# Tuning a nanobody against a JAB domain

The target is a JAB domain-containing protein from Bacillales, and the sequence used here may be one domain of it.

Target sequence: MQNEDREVFLLLIFNTKMRLIAIHRCSIGTINAAMVTPREVFKTAILNNASCIAVAHNHPSSDPTESKEDIEVTKKLLKAGDILGIPLIDHIIVAAHTDEYVSFKEKGII

Starting nanobody (VHH): QVQLVESGGGLVQAGDSLRVSCAGSGFTSSFLLLGWFRQAPGKEREFVASIFFHVLTYYADSVRGRFTISRDNAESMMYLQMNSLKPEDTAVYYCAADPFDGDSIDINDDNSYWGQGTQVTVSS

Folding the sequences together gives this model.
Amino acid sequence: MQNEDREVFLLLIFNTKMRLIAIHRCSIGTINAAMVTPREVFKTAILNNASCIAVAHNHPSSDPTESKEDIEVTKKLLKAGDILGIPLIDHIIVAAHTDEYVSFKEKGII
Amino acid sequence: QVQLVESGGGLVQAGDSLRVSCAGSGFTSSFLLLGWFRQAPGKEREFVASIFFHVLTYYADSVRGRFTISRDNAESMMYLQMNSLKPEDTAVYYCAADPFDGDSIDINDDNSYWGQGTQVTVSS
Repeated sequence: MQNEDREVFLLLIFNTKMRLIAIHRCSIGTINAAMVTPREVFKTAILNNASCIAVAHNHPSSDPTESKEDIEVTKKLLKAGDILGIPLIDHIIVAAHTDEYVSFKEKGII
Repeated sequence: QVQLVESGGGLVQAGDSLRVSCAGSGFTSSFLLLGWFRQAPGKEREFVASIFFHVLTYYADSVRGRFTISRDNAESMMYLQMNSLKPEDTAVYYCAADPFDGDSIDINDDNSYWGQGTQVTVSS
């Protein structure tokens, strides 16, 4: 019966046809978004021949509202992606036990 | 352990709509890549659609714009709404789940769980 109360941060890897070709877990356990670094994200993306990437993570709460840390991580990934030629196309936040989500692209943050 | 059961297949005419369903034991909101595949007689099984985190959807080019995948984690269900059906959509449709308990998943990972399939036949 023990539910997951931890954040899971995922890297979604796409090819040139916008086909999702891999999903990688970037964090484990009780880790906030500030512990996800561009170095680890883009190392994985390069090794998997990504054309572009998206990231997704969950909030254990029922509130998918982005935190300040979520915005800061997104800005770093955007800048690194532009430099490396592997753009970040979206950041999706899902909330536990609800259909609610936030898309940074839909909100114009990206 | 994930167990998957498809339902809702049948015989329809070209241009009709049909919804197939996948009931799963062990679906959770923190889990996983779910998808639909199909296999026509004498052909290899092919990807149709996938959904991750109940919001990230992906479609094969042959069905984009006609098919819609969705999931309901509270009911442990996944759906494929198939509109504007064509005879070439005739196939056995399989749902698949990939348990995400490791560091990575390739989309065609051999560790996926599969249902038994449901037959969809589209007559002209």

Numbering is sequential along each chain, with no antibody scheme applied. The site spans several target strands, carrying L10, L12, F14, I21 to R25, I92 and V94, with loop residues such as R19 and D99 alongside.

Every structure and every change in binding described here is predicted by computation, and none has been measured. All mutations are in the nanobody, and each mutant is compared with the parent, the best design up to that point.

## 1. S30→Q + V55→P + L56→I

S30 lies in CDR1, and V55 and L56 in CDR2. The starting nanobody has no reliable placement on the target, so their partners are unknown. Predicted binding is essentially unchanged. The mutant's placement is just as uncertain, and the parent stays.

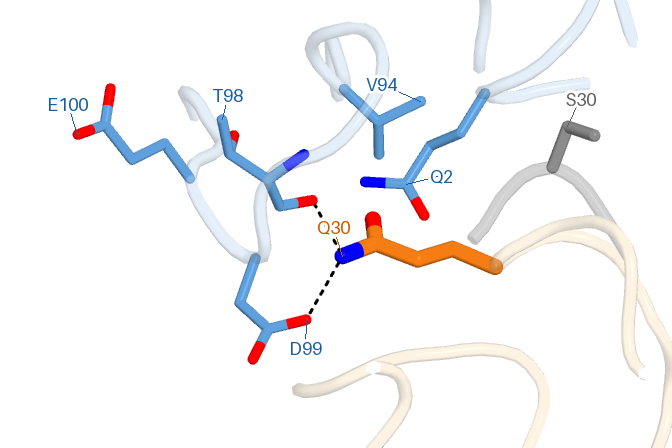
S30→Q near target Q2, V94 and D99, with the parent overlaid on the mutant's pose; the old side chain is gray, the new one orange and target residues blue. Dashes in these pictures mark polar contacts in a single prediction; the description keeps to bonds found in a majority of the models.

## 2. S29→G + L56→F

CDR1 loses a small polar side chain and CDR2 gains an aromatic ring, again at positions without known partners. The calculation shows no real preference. No dependable pose emerges, and neither mutation is kept.

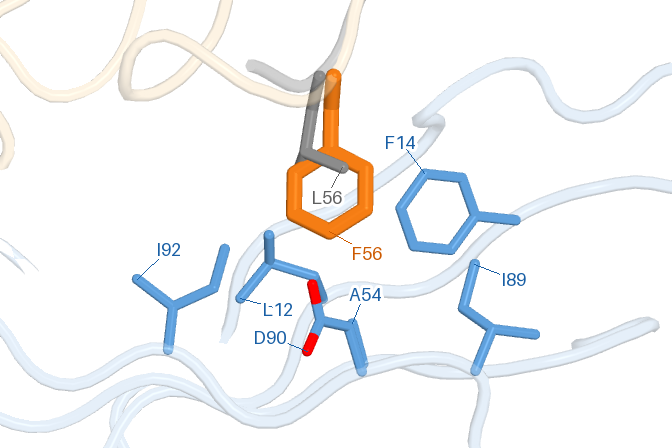
L56→F near target L12, F14 and I92, with the parent overlaid on the mutant's pose.

## 3. F52→S + Y58→S

Two CDR2 aromatics, neither with established contacts, become serines. The result is a predicted loss. Removing the rings may take away useful nonpolar surface, but without a trustworthy pose this remains a guess.

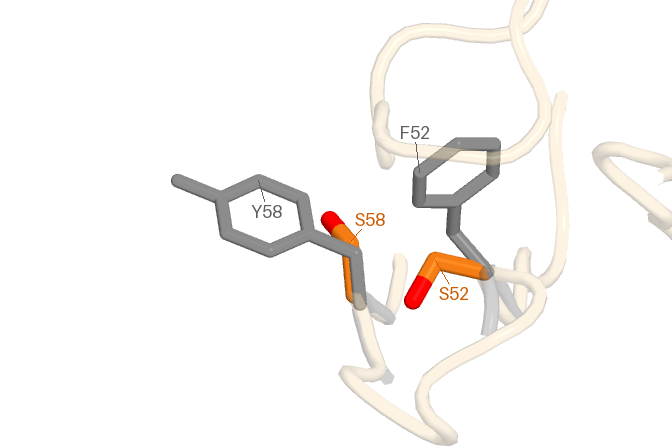
F52→S + Y58→S, with the parent overlaid on the mutant's pose and no target residue near enough to draw.

## 4. Y58→R + G102→D + I107→L

This mutant puts a positive charge in CDR2, and a negative charge and a reshaped aliphatic side chain in CDR3. The old residues have no assignable contacts. It is disfavored by the calculation and dropped. Its placement is unresolved, so contacts offer no explanation.

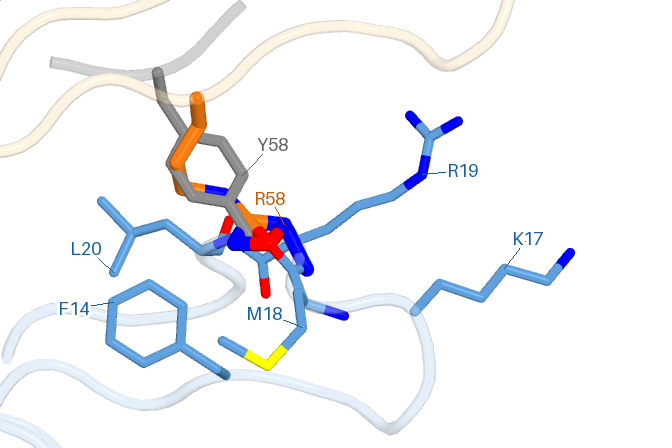
Y58→R beside target F14 and K17 to L20.

## 5. L32→V + I107→V

L32 in CDR1 and I107 in CDR3, whose partners are likewise unknown, each shrink by one carbon. The pair is predicted to boost binding and is carried forward.

A defined pose now appears. V107 rests against target L20, I21, A22 and I23, and its backbone hydrogen-bonds to that of I21. Valine suits extended backbones, so it may help CDR3 line up along this strand. V32 makes no consistent target contact, though it could contribute by shaping the loops.

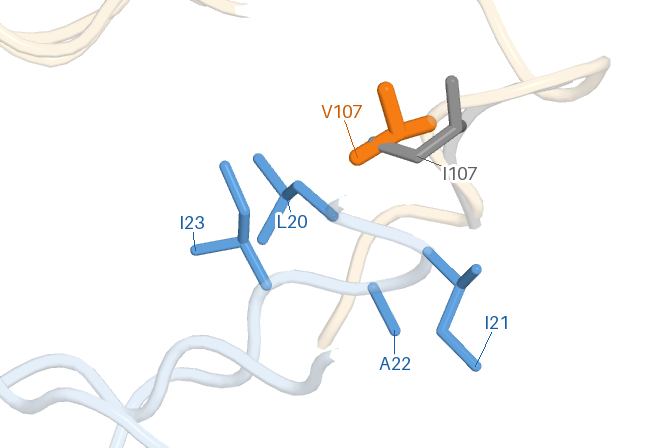
I107→V beside target L20, I21, A22 and I23.

## 6. F53→V + I105→L

F53 in CDR2 lies against target L10, A56 and V94. I105 in CDR3 shares a backbone hydrogen bond with target I23. Changing both brings a large predicted gain, and this mutant becomes the parent.

V53 contacts target I92, while L105 keeps the hydrogen bond and adds packing against I23. Their neighbors adjust: nanobody F31 trades target V8 for V94, F52 trades L10 for L12 and L20, and H54 loses a hydrogen bond to the target D99 backbone. A smaller residue at 53 may let the nearby rings settle better, but either mutation could be responsible.

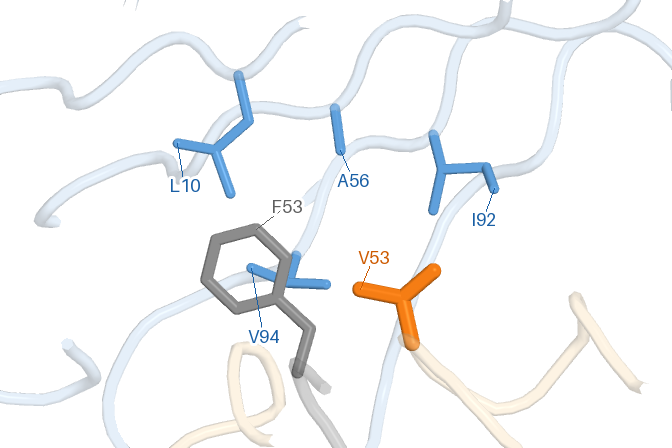
F53→V among target L10, A56, I92 and V94.

## 7. F31→M + L105→Y

F31 in CDR1 touches target M1, L10, H57, N58 and V94, and L105 both packs against and hydrogen-bonds to target I23. The calculation strongly disfavors their replacement.

M31 retains L10, H57 and N58 and reaches V8 and A56, but gives up M1 and V94. Y105 keeps only the backbone bond. Elsewhere, nanobody F52 leaves target L20 and L56 leaves F14. A flexible chain at 31 and a bulky ring at 105 probably fit less snugly.

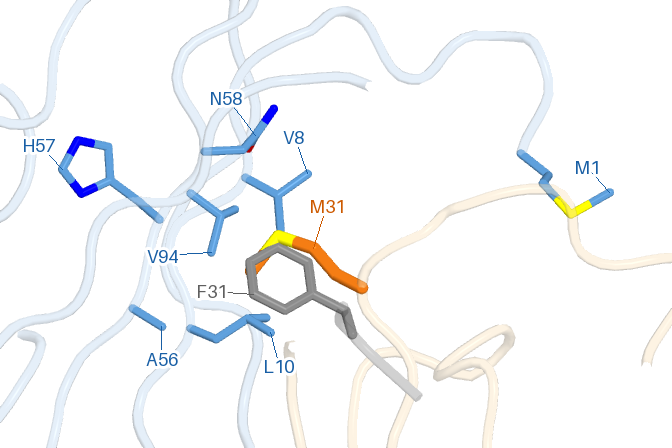
F31→M among target V8, L10, H57, N58 and V94.

## 8. S29→H + L105→D

S29 only grazes target M1, while L105 lies against target I23. This combination is predicted to diminish binding sharply.

H29 finds no lasting partner. D105 merely brushes target A22 and I23, without the backbone bond, and nanobody G102 loses its hydrogen bond to target R25. A charge beside nonpolar residues is costly to strip of water, which may loosen CDR3 from the strand.

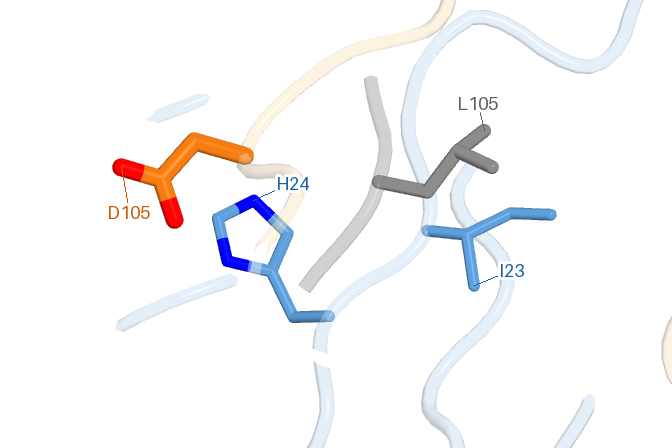
L105→D near target I23 and H24, with the parent overlaid on the mutant's pose.

## 9. F52→W + F100→N

F52 covers target L12, L20 and I23, and F100 in CDR3 covers target L10, I23 and R25. A large predicted loss follows, and the mutant has no reliable pose. Tryptophan may be too bulky here, and asparagine too small and polar, but their effects cannot be separated.

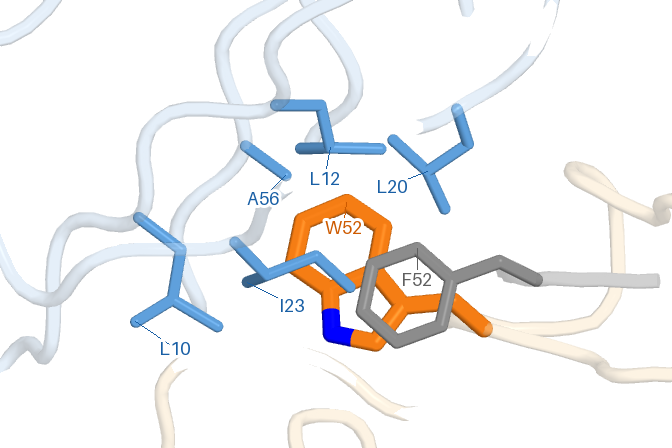
F52→W among target L10, L12, L20 and I23.

## 10. T28→N + F52→I

T28 in CDR1 has no regular partner, whereas F52 spans target L12, L20 and I23. The mutant is heavily disfavored by the calculation.

N28 reaches target Q2 and nanobody F100 picks up H24, but I52 retains only L12, and nanobody L56 loses target F14. Nonpolar character alone seems insufficient at 52, where the ring's reach probably matters.

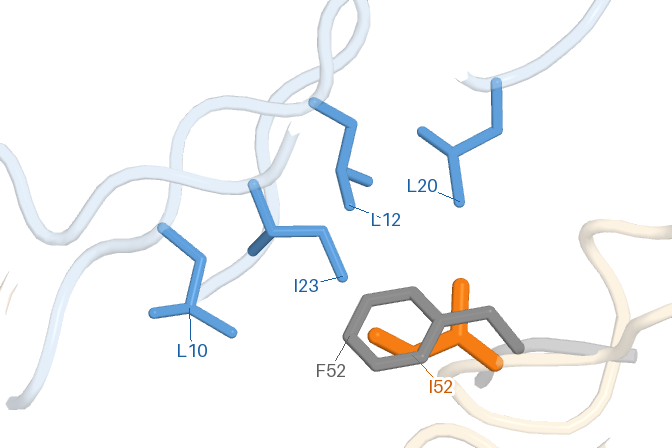
F52→I among target L10, L12, L20 and I23.

## 11. F31→Q + L105→V

Glutamine replaces the ring that touches target L10, V94 and their neighbors, and valine shortens the side chain on target I23. Predicted binding falls steeply, and the pose becomes uncertain. Plausibly, glutamine is too polar for its surroundings and valine lacks leucine's reach.

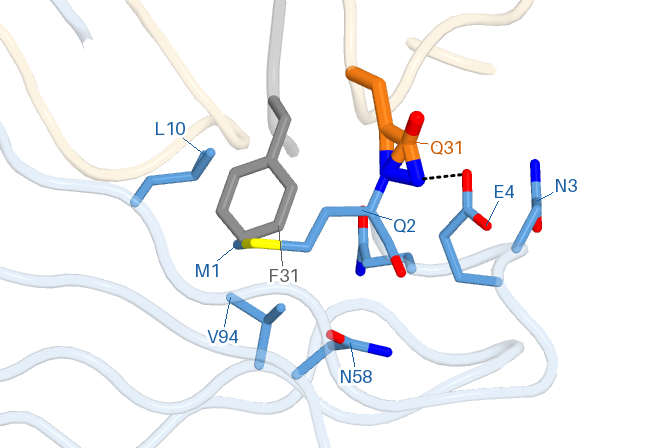
F31→Q near target M1, L10, N58 and V94.

## 12. L56→I + S104→F + N111→S

L56 contacts target F14 and I92. In CDR3, S104 touches target H24 and N111 has no stable partner. The trio is favored by the calculation, and all three are kept.

I56 adds target L20 to its contacts, F104 stays on H24, and S111 remains unengaged. Nanobody F52 also regains target L10. Better nonpolar packing is a reasonable explanation, though no single mutation can be credited. L56→I was also part of mutant 1, which made no difference on a parent lacking a defined pose.

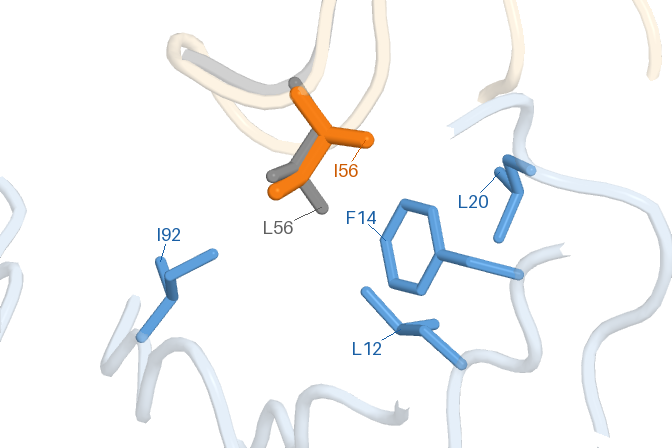
L56→I among target L12, F14, L20 and I92.

## 13. S30→D + F31→Y

S30 skims target V94, while F31 now sits among target V8, L10, H57, N58 and V94. Adding a charge and a hydroxyl gives a large predicted loss.

D30 has no persistent contact, Y31 keeps only L10, and the backbone of nanobody A74 loses a hydrogen bond to target D99. There may be no room for the hydroxyl, or the aspartate may be repelled by the nearby acidic loop.

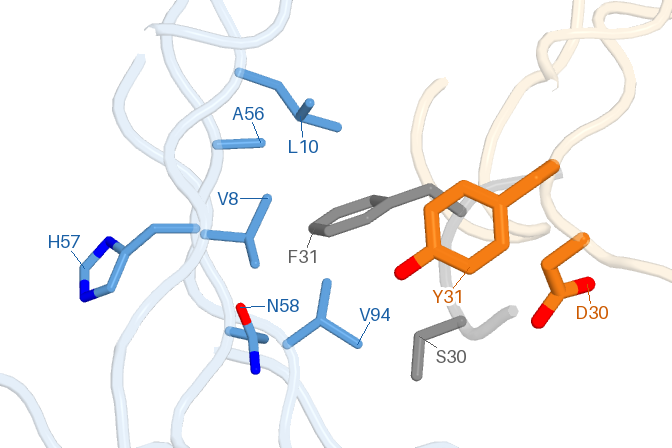
S30→D + F31→Y near target V8, L10, H57, N58 and V94.

## 14. D103→E + D106→R

In CDR3, D103 pairs its backbone with target R25, and D106 lightly touches target I21. These mutations yield a predicted gain and pass into the parent.

E103 preserves the backbone bond, and R106 only brushes target I21 and N48. The clearer changes lie elsewhere: nanobody F104 reaches target N48 and D109 forms a salt bridge with target R19, although I56 loses L20. The benefit may be indirect, with the altered charges helping an acidic CDR3 settle.

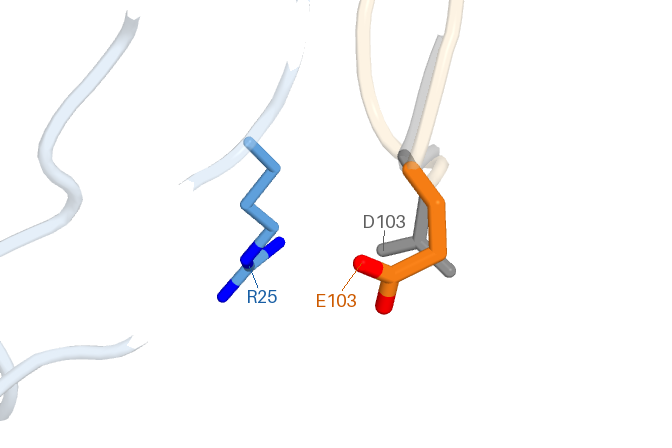
D103→E beside target R25.

## 15. G102→H + V107→H

G102 just reaches target R25. V107 packs against target L20 and I21 and hydrogen-bonds to the I21 backbone. Two histidines here are predicted to diminish binding greatly, and no dependable pose remains. A larger, polar ring may disrupt strand pairing at 107, while the loop may need glycine's flexibility at 102.

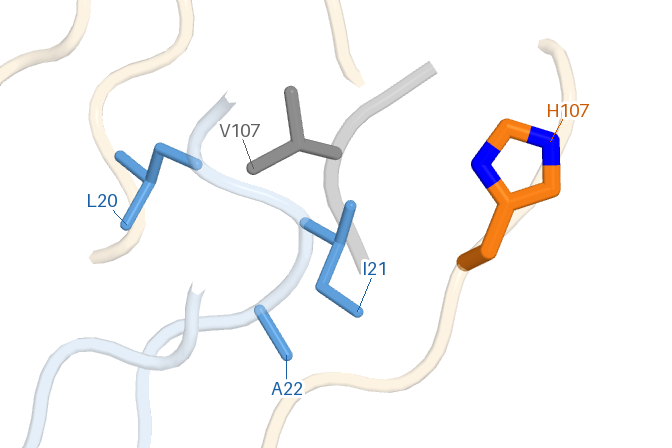
V107→H near target L20, I21 and A22, with the mutant overlaid on the parent's pose.

## 16. F52→I + Y58→T + R106→P

F52 bridges target L10, L12, L20 and I23, Y58 lies on target M18 and R19, and R106 grazes target I21 and N48. The calculation strongly disfavors this set.

I52 again holds only L12, T58 keeps only R19, and P106 skims I21 and A22. The salt bridge from nanobody D109 disappears. The echo of mutant 10 points toward position 52, though the other mutations may add to the cost.

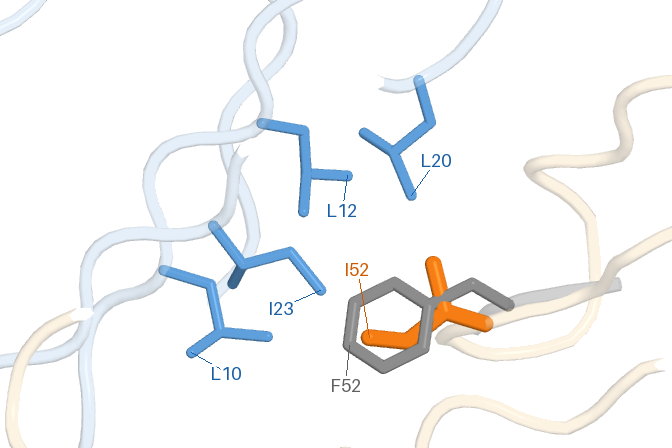
F52→I shown with target L10, L12, L20 and I23.

## 17. Y58→W + F100→S

Y58 rests on target M18 and R19, and F100 spreads across target L10, I23, H24 and R25. The outcome is a predicted loss, so the parent stays.

W58 exchanges M18 for L20. S100 still touches I23 and makes a backbone hydrogen bond to R25, but loses the ring's wider packing. The D109 salt bridge also goes. The larger ring at 58 apparently cannot make up for these losses, and may contribute to them.

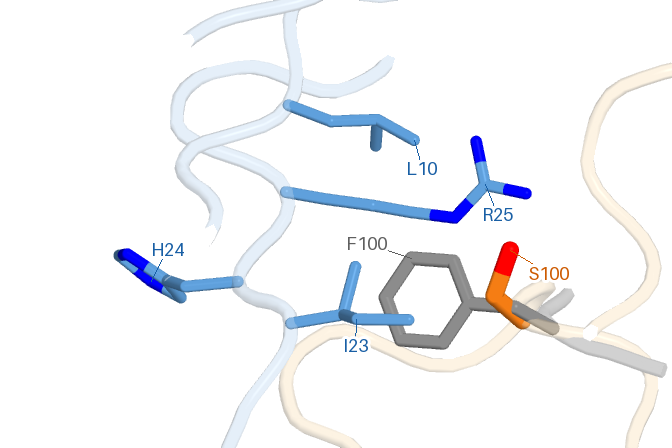
F100→S near target L10, I23, H24 and R25.

## The best design

Mutant 14 is the best overall, with a confidently modelled interface and a large predicted gain over the start. It carries L32→V + F53→V + L56→I + D103→E + S104→F + I105→L + D106→R + I107→V + N111→S.

Final nanobody: QVQLVESGGGLVQAGDSLRVSCAGSGFTSSFVLLGWFRQAPGKEREFVASIFVHVITYYADSVRGRFTISRDNAESMMYLQMNSLKPEDTAVYYCAADPFDGEFLRVNDDSSYWGQGTQVTVSS

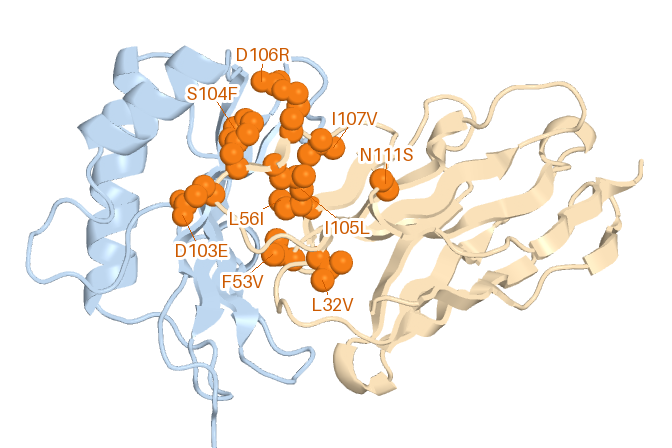
The final complex, with the target pale blue, the nanobody pale orange and side chains that differ from the start as orange spheres.

## What this target wants

The predictions favor nonpolar coverage of the target's strands. Nanobody F31 covers target V8, L10 and V94, F52 covers L10, L12, L20 and I23, and F100 covers L10 and I23 to R25. Compact aliphatic residues, V53, V55 and I56, gather around target I92, while Y58 lies on M18 and R19.

They also favor a CDR3 that runs along the target's strand, with backbone hydrogen bonds from E103 to R25, L105 to I23 and V107 to I21. Leucine at 105 and valine at 107 add side-chain packing. At the rim, nanobody F104 meets target H24 and N48, and D109 pairs with target R19.

The calculation argues against replacing the phenylalanines at 31, 52 and 100 or the tyrosine at 58, even with other aromatics where these were tried. It also disfavors charge, bulk or shortening at 105, and histidines at 102 and 107. Because every mutant combines mutations, these preferences are inferences, firmest where several mutants agree.